Scientist: The target is thioredoxin from the Terrabacteria group: MIVNIKEIESENIDLAMKKSDKIIIDFFTKWCPSCRMVAMNLEEFEENHPEVLIIQIDAGEYKTLTDLYKVKTAPTLLFFKNGNYLDRHQGFIEAEEIASVFENNE
The starting nanobody, numbered sequentially, is: QVQLVESGGGLVQPGRSLRLSCAASGYSILFPVLAWYRQAPGKQRELVASIDLFGDTDYADSVKGRFTISRDNGKNTVYLQMNSLKPEDTAVYYCNVIGTDYWGQGTQVTVSS

Modelled complex:
Amino acid sequence: MIVNIKEIESENIDLAMKKSDKIIIDFFTKWCPSCRMVAMNLEEFEENHPEVLIIQIDAGEYKTLTDLYKVKTAPTLLFFKNGNYLDRHQGFIEAEEIASVFENNE
Amino acid sequence: QVQLVESGGGLVQPGRSLRLSCAASGYSILFPVLAWYRQAPGKQRELVASIDLFGDTDYADSVKGRFTISRDNGKNTVYLQMNSLKPEDTAVYYCNVIGTDYWGQGTQVTVSS
């Protein structure tokens, strides 16, 4: 499931987070062609991994939150498993590479 | 929407231990830095310990080596293990999301000889 953080309360995301062992946070900006390419690759990844919850955050709109996550550039993906931080990736990433982050941290 | 509820306080003798809990409603990824503060009567609220999503911790000098902060993201809960308690640790302990006005109501810890 892919959701935007600004819609999180109306989407009942608490239940999705309790159900999903794997979470990706995608920090993006509006003036970012590589962010759009990563978003397309996340959609391709999600088709094959529907159990993964993907949360998209506009870093320009959520500057304080972005700083607290220690995100300096866009796009940046943060990877979580069972509520624990696994890894991050800065810049372009393909769907197969996204999947390998979870596999490599088993 | 975010609510923080502290528990685990009480009256204990010096040298004993307590474990405080702070249950957070909402999503653990929305709490990048969680902290424990304390306030003794007639004193300013002071930072005791903090922990971020990446596991990095920080402690006030007065509690280093005695207190341990931890978080269980599966339960949306942060803990403060307080060992070797001293009368000076007597305070109301508050849980907070750093950078926000989200505060719990507090839990009283009293250490009396």

Colleague: All structures and binding effects here are computed predictions, not experimental findings.

Scientist: Is the Y27M, F54W candidate predicted to be the better binder?

Colleague: No, predicted worse. Y27 in CDR1 lies against target D14 and M17 and hydrogen-bonds to D14's backbone, while F54 in CDR2 meets target Y69, K70 and Y85. The candidate has no reliable pose, but losing a hydroxyl or enlarging a ring could be responsible.

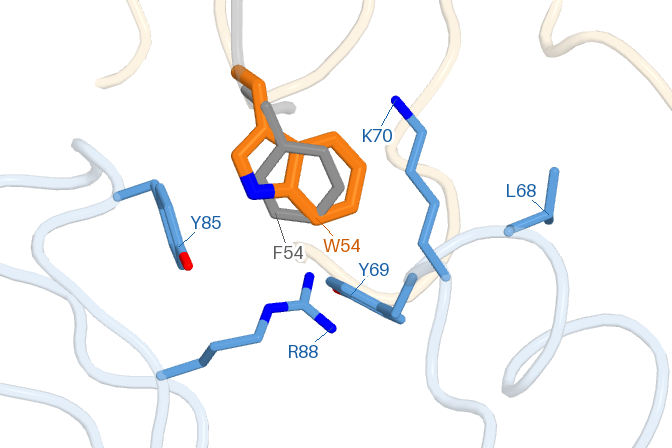
F54W beside target Y69, K70 and Y85, with the old side chain gray, the new one orange and target residues blue. Each close-up shows one of several predicted models, with close polar atoms joined by dashes; a bond that most other predictions lack is treated as absent in the text.

Scientist: How do I29W and L53I affect binding?

Colleague: Predicted binding strengthens, making this the parent sequence. W29 keeps the backbone hydrogen bond to target Y69 and adds packing against target I8, M17, I25 and I55. I53 meets target Y69 and F80, as leucine does. The added hydrophobic contact plausibly outweighs binder Y27's lost bond to target D14.

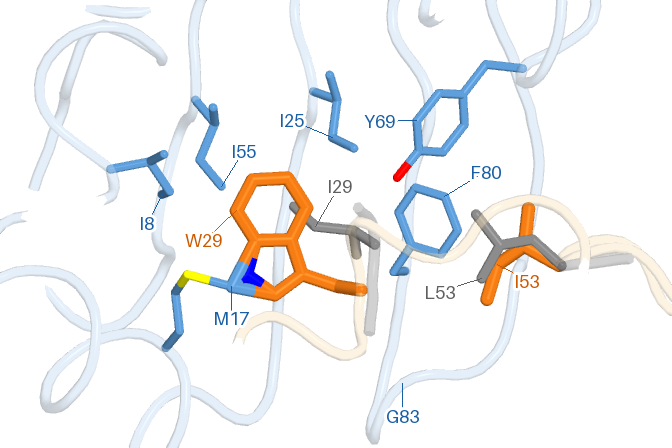
I29W and L53I among target I8, M17, I25, Y69 and F80.

Scientist: Would G26R, I53H and D56W bind better or worse than the parent sequence?

Colleague: Far worse in the prediction, with no dependable pose. Binder G26 only grazes target D14, but histidine brings polarity to I53's aromatic surroundings, and tryptophan cannot reproduce D56's salt bridge with target K70.

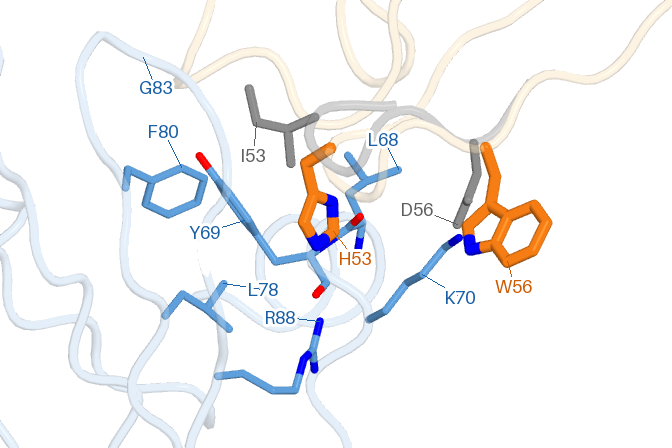
I53H and D56W, overlaid on the parent pose, near target Y69, K70 and F80.

Scientist: True or false: I53R, F54Y and I98T weaken binding.

Colleague: True, predicted binding is much weaker, and the placement is uncertain. Binder I98 in CDR3 hardly reaches target L68, and tyrosine preserves the ring at 54. I suspect the charge replacing I53 against target Y69 and F80, though the edits aren't separated.

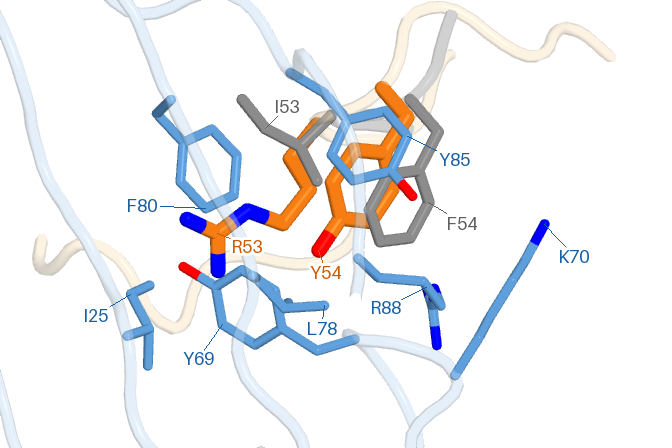
F54Y and I53R, overlaid on the parent pose, near target Y69, F80 and Y85.

Scientist: Is a candidate with G26K, Y27I and D52W predicted to do better?

Colleague: No, far worse, with no clear pose. In the parent sequence, Y27 rests on target I8, E9, D14 and M17 and bonds to E9's backbone, while CDR2's D52 pairs with target K70. Losing the ring or the charge pair could hurt.

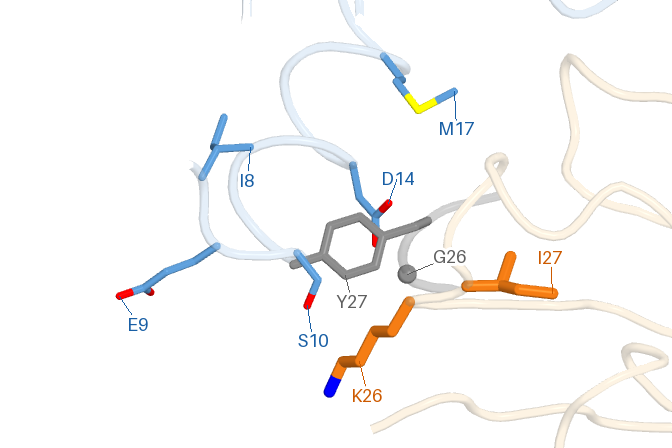
Y27I and G26K near target I8, E9, D14 and M17.

Scientist: What is the impact of I53K with F54H?

Colleague: Predicted binding drops sharply. Together, binder I53 and F54 cover target Y69, K70, L78, F80 and Y85. Polar replacements probably suit this largely hydrophobic surface poorly, although no trustworthy pose shows how.

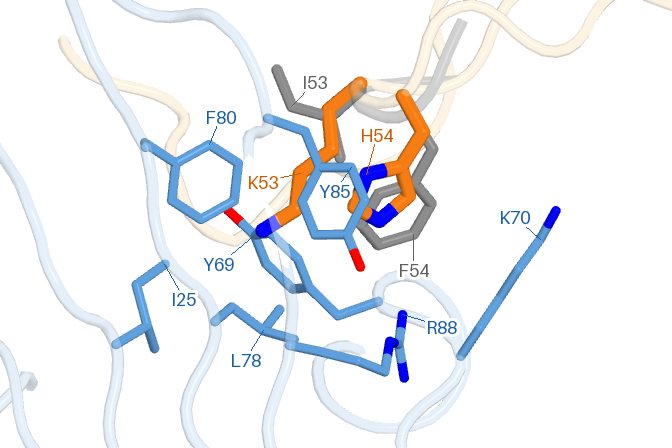
F54H and I53K, overlaid on the parent pose, near target Y69, L78, F80 and Y85.

Scientist: Would W29F with D52W bind better or worse?

Colleague: Far worse, as modelled, and without a settled pose. Phenylalanine offers less surface than W29 to target I8, M17, I25 and I55, and binder 52 loses its charge opposite target K70. Either might matter.

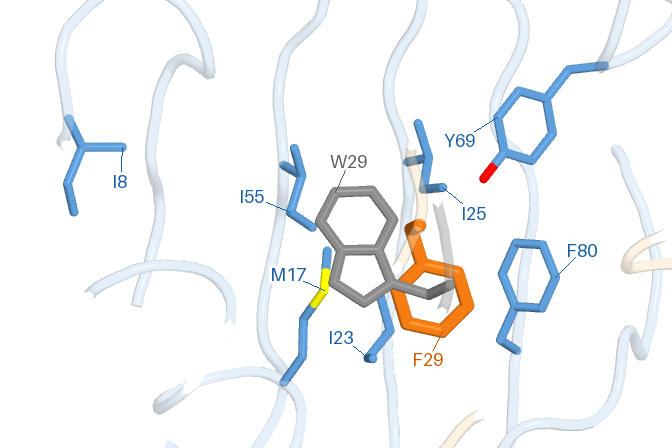
W29F among target I8, M17, I25 and I55.

Scientist: True or false: W29F with P32I makes a weaker binder.

Colleague: True, it is predicted weaker, again without a reliable pose. Binder P32 nestles against target L65, L68 and Y69. Isoleucine is also hydrophobic, but lacks the backbone constraint that may shape CDR1. W29F's share remains unclear.

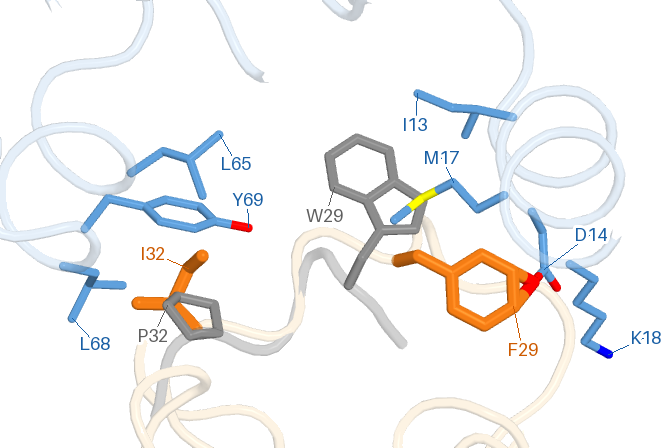
W29F and P32I near target M17, L65, L68 and Y69.

Scientist: Are Y27F, I53S and F54M predicted to improve binding?

Colleague: No, they come out far worse, with uncertain placement. Binder 27 loses the hydroxyl that may bond to target E9. Serine and methionine also leave less hydrophobic bulk and no ring against target Y69, F80 and Y85.

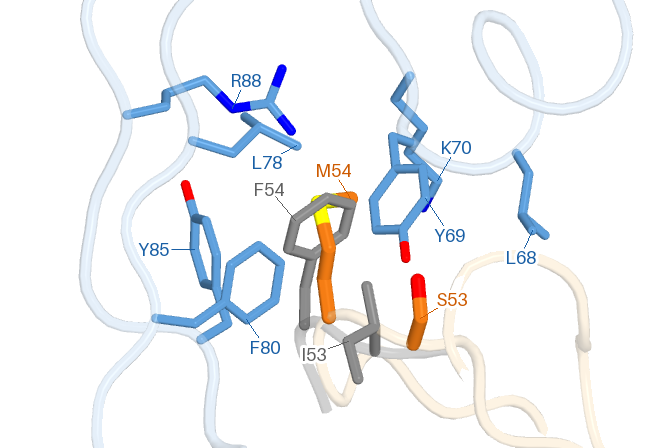
F54M and I53S beside target Y69, F80 and Y85.

Scientist: What do D52N and F54T do?

Colleague: Predicted binding falls steeply, and no convincing pose emerges. Asparagine resembles D52 in shape but cannot form its salt bridge with target K70. Threonine is probably too small to replace F54 across target Y69, L78 and Y85.

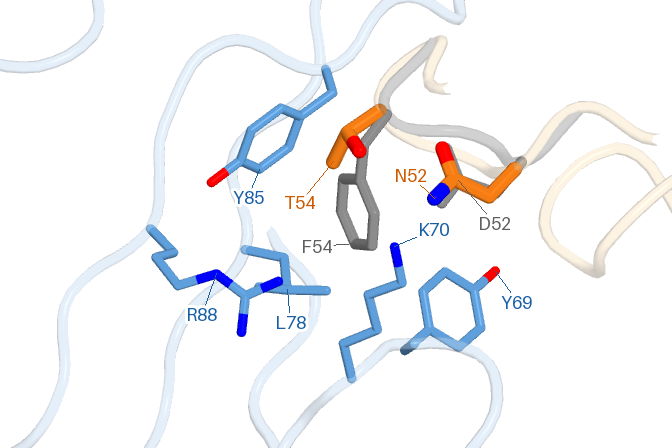
F54T and D52N, overlaid on the parent pose, near target Y69, K70 and Y85.

Scientist: Would Y27L with L30F be better or worse?

Colleague: Far worse, by prediction. Leucine drops Y27's ring and hydroxyl, while phenylalanine might crowd the spot where CDR1's L30 meets target I8. Without a firm pose, both explanations are tentative.

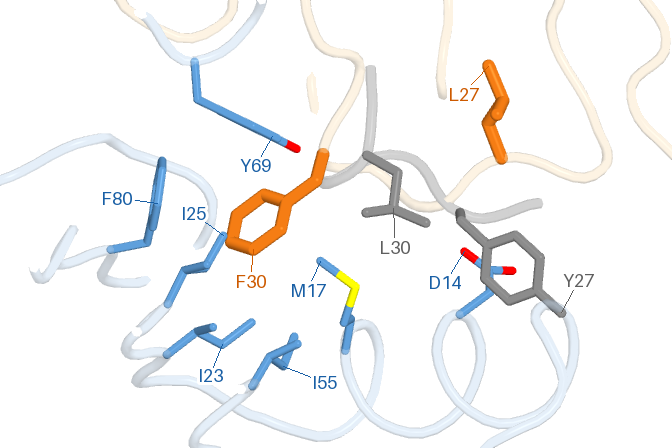
L30F and Y27L near target D14, M17, I25 and Y69.

Scientist: True or false: Y27S with P32L weakens binding.

Colleague: True, greatly in the prediction, and the pose is unresolved. Serine probably cannot span Y27's contacts with target I8, E9, D14 and M17. Leucine may also loosen the loop where P32 meets target L68.

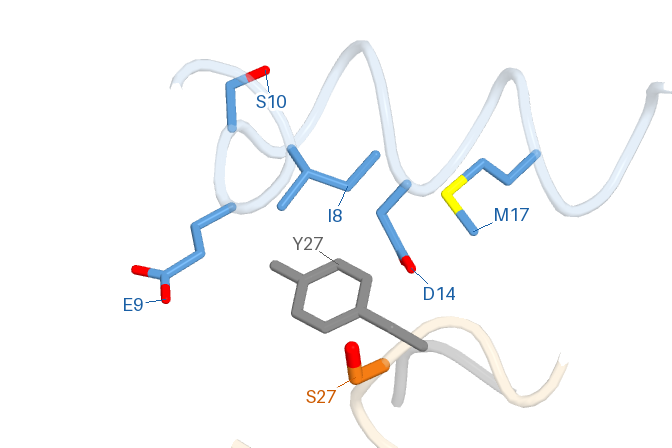
Y27S, overlaid on the parent pose, near target I8, E9, D14 and M17.

Scientist: Is the Y27V, D52E, I53N candidate predicted to be better?

Colleague: No, far worse, with no secure placement. Glutamate keeps the charge opposite target K70 but lengthens the side chain. Valine shrinks binder 27, and asparagine puts an amide where I53 meets target F80. Preserving charge is not enough in this combination.

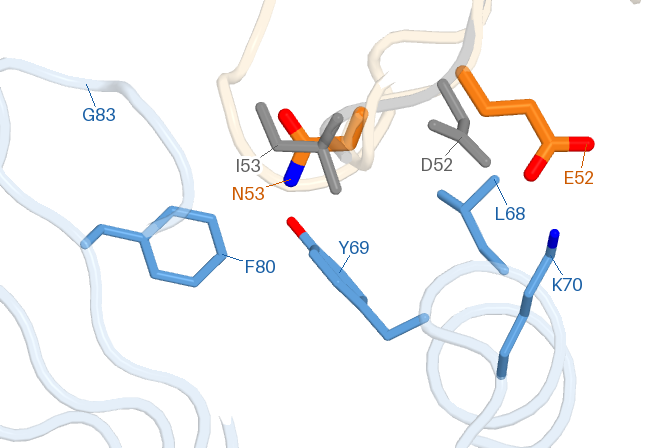
I53N and D52E near target Y69, K70 and F80.

Scientist: How do G26N and F54Y change binding?

Colleague: Predicted binding increases, and both enter the parent sequence. Y54 keeps contact with target Y69, K70 and Y85 and adds hydrogen bonds to Y69's backbone and target R88. N26 makes no lasting contact, and binder W29 leaves target I25 and I55. The new bonds may explain the gain, suggesting that F54Y's partners caused its earlier poor showing.

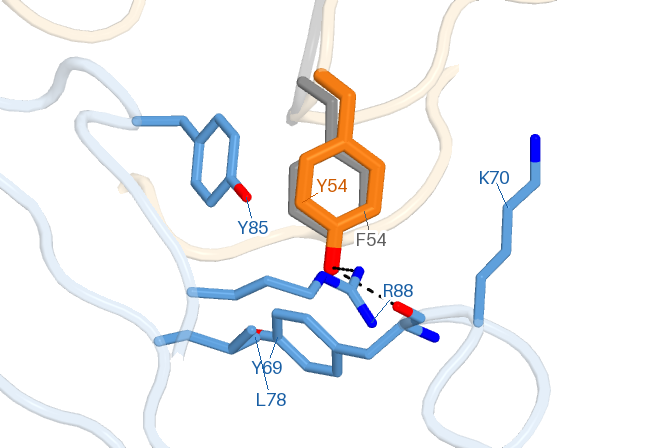
F54Y beside target Y69, K70, Y85 and R88.

Scientist: Would W29F, Y54F and D101N bind better or worse?

Colleague: Better, as predicted, so this becomes the parent sequence. The pose shifts. W29 has no steady contact in the preceding design, whereas F29 settles against target M17, I23, F80 and G83, with a backbone bond to target Y69. Binder N26 now hydrogen-bonds to target K18, and S28 to target D14.

F54 keeps its packing but gives up tyrosine's hydrogen bonds, and CDR3 position 101 makes no steady contact either way. Binder L30, I53 and N73 lose touch with target F80, Y69 and G83, respectively. Reseating CDR1 may outweigh these losses, so W29F's value seems to depend on the surrounding sequence.

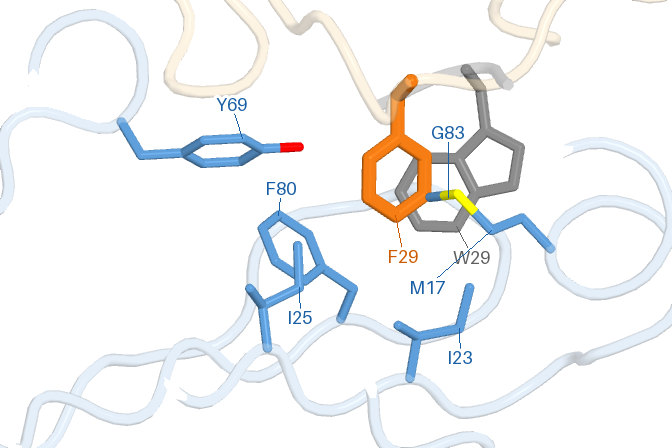
W29F among target M17, I23, Y69, F80 and G83.

Scientist: True or false: Y27H, P32T and D52Y weaken binding.

Colleague: True, predicted binding is far weaker, with no credible pose. Binder Y27 now only brushes target K18, so likelier causes are losing P32 against target L68 and Y69, or D52's salt bridge with target K70.

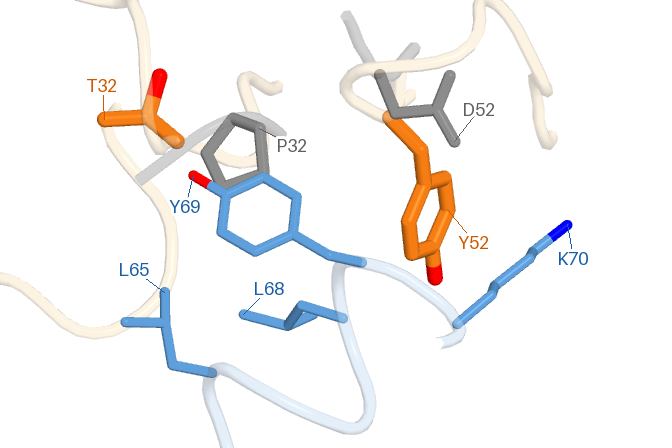
P32T and D52Y near target L68, Y69 and K70.

Scientist: Which design comes out best overall?

Colleague: The one carrying G26N, I29F, L53I and D101N relative to the start. It is predicted to bind far better than the starting nanobody, with a moderately confident interface.

Its sequence is: QVQLVESGGGLVQPGRSLRLSCAASNYSFLFPVLAWYRQAPGKQRELVASIDIFGDTDYADSVKGRFTISRDNGKNTVYLQMNSLKPEDTAVYYCNVIGTNYWGQGTQVTVSS

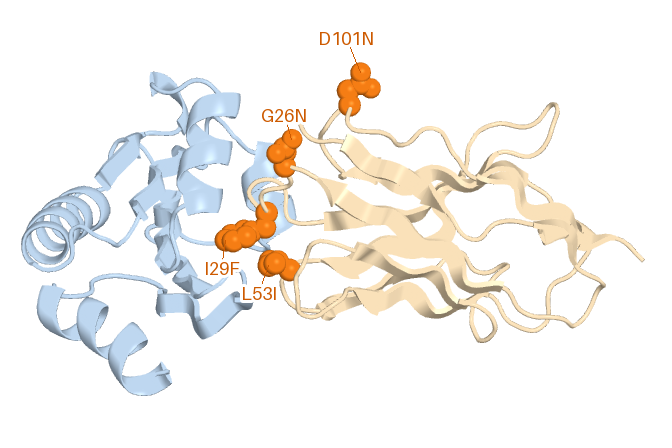
The final complex, with the target pale blue, the binder pale orange and side chains differing from the start as orange spheres.

Scientist: What does this target want from a binder?

Colleague: The predictions favor hydrophobic CDR1 side chains: F29 against target M17, I23 and F80, L30 against target I5 and M17, and F31, P32 and V33 along target L65, L68 and Y69. Binder 29 and 30 also make backbone bonds to target Y69, while polar N26 and S28 reach target K18 and D14.

In CDR2, they favor an aliphatic residue at 53 against target F80, phenylalanine or tyrosine at 54 against target Y69, K70 and Y85, and aspartates at 52 and 56 pairing with target K70.

They argue against polar or charged residues at binder 53, losing the ring at 54, and replacing P32, either aspartate or Y27, though Y27 contributes little contact in the final pose. Every candidate combines edits, so these are patterns rather than isolated effects.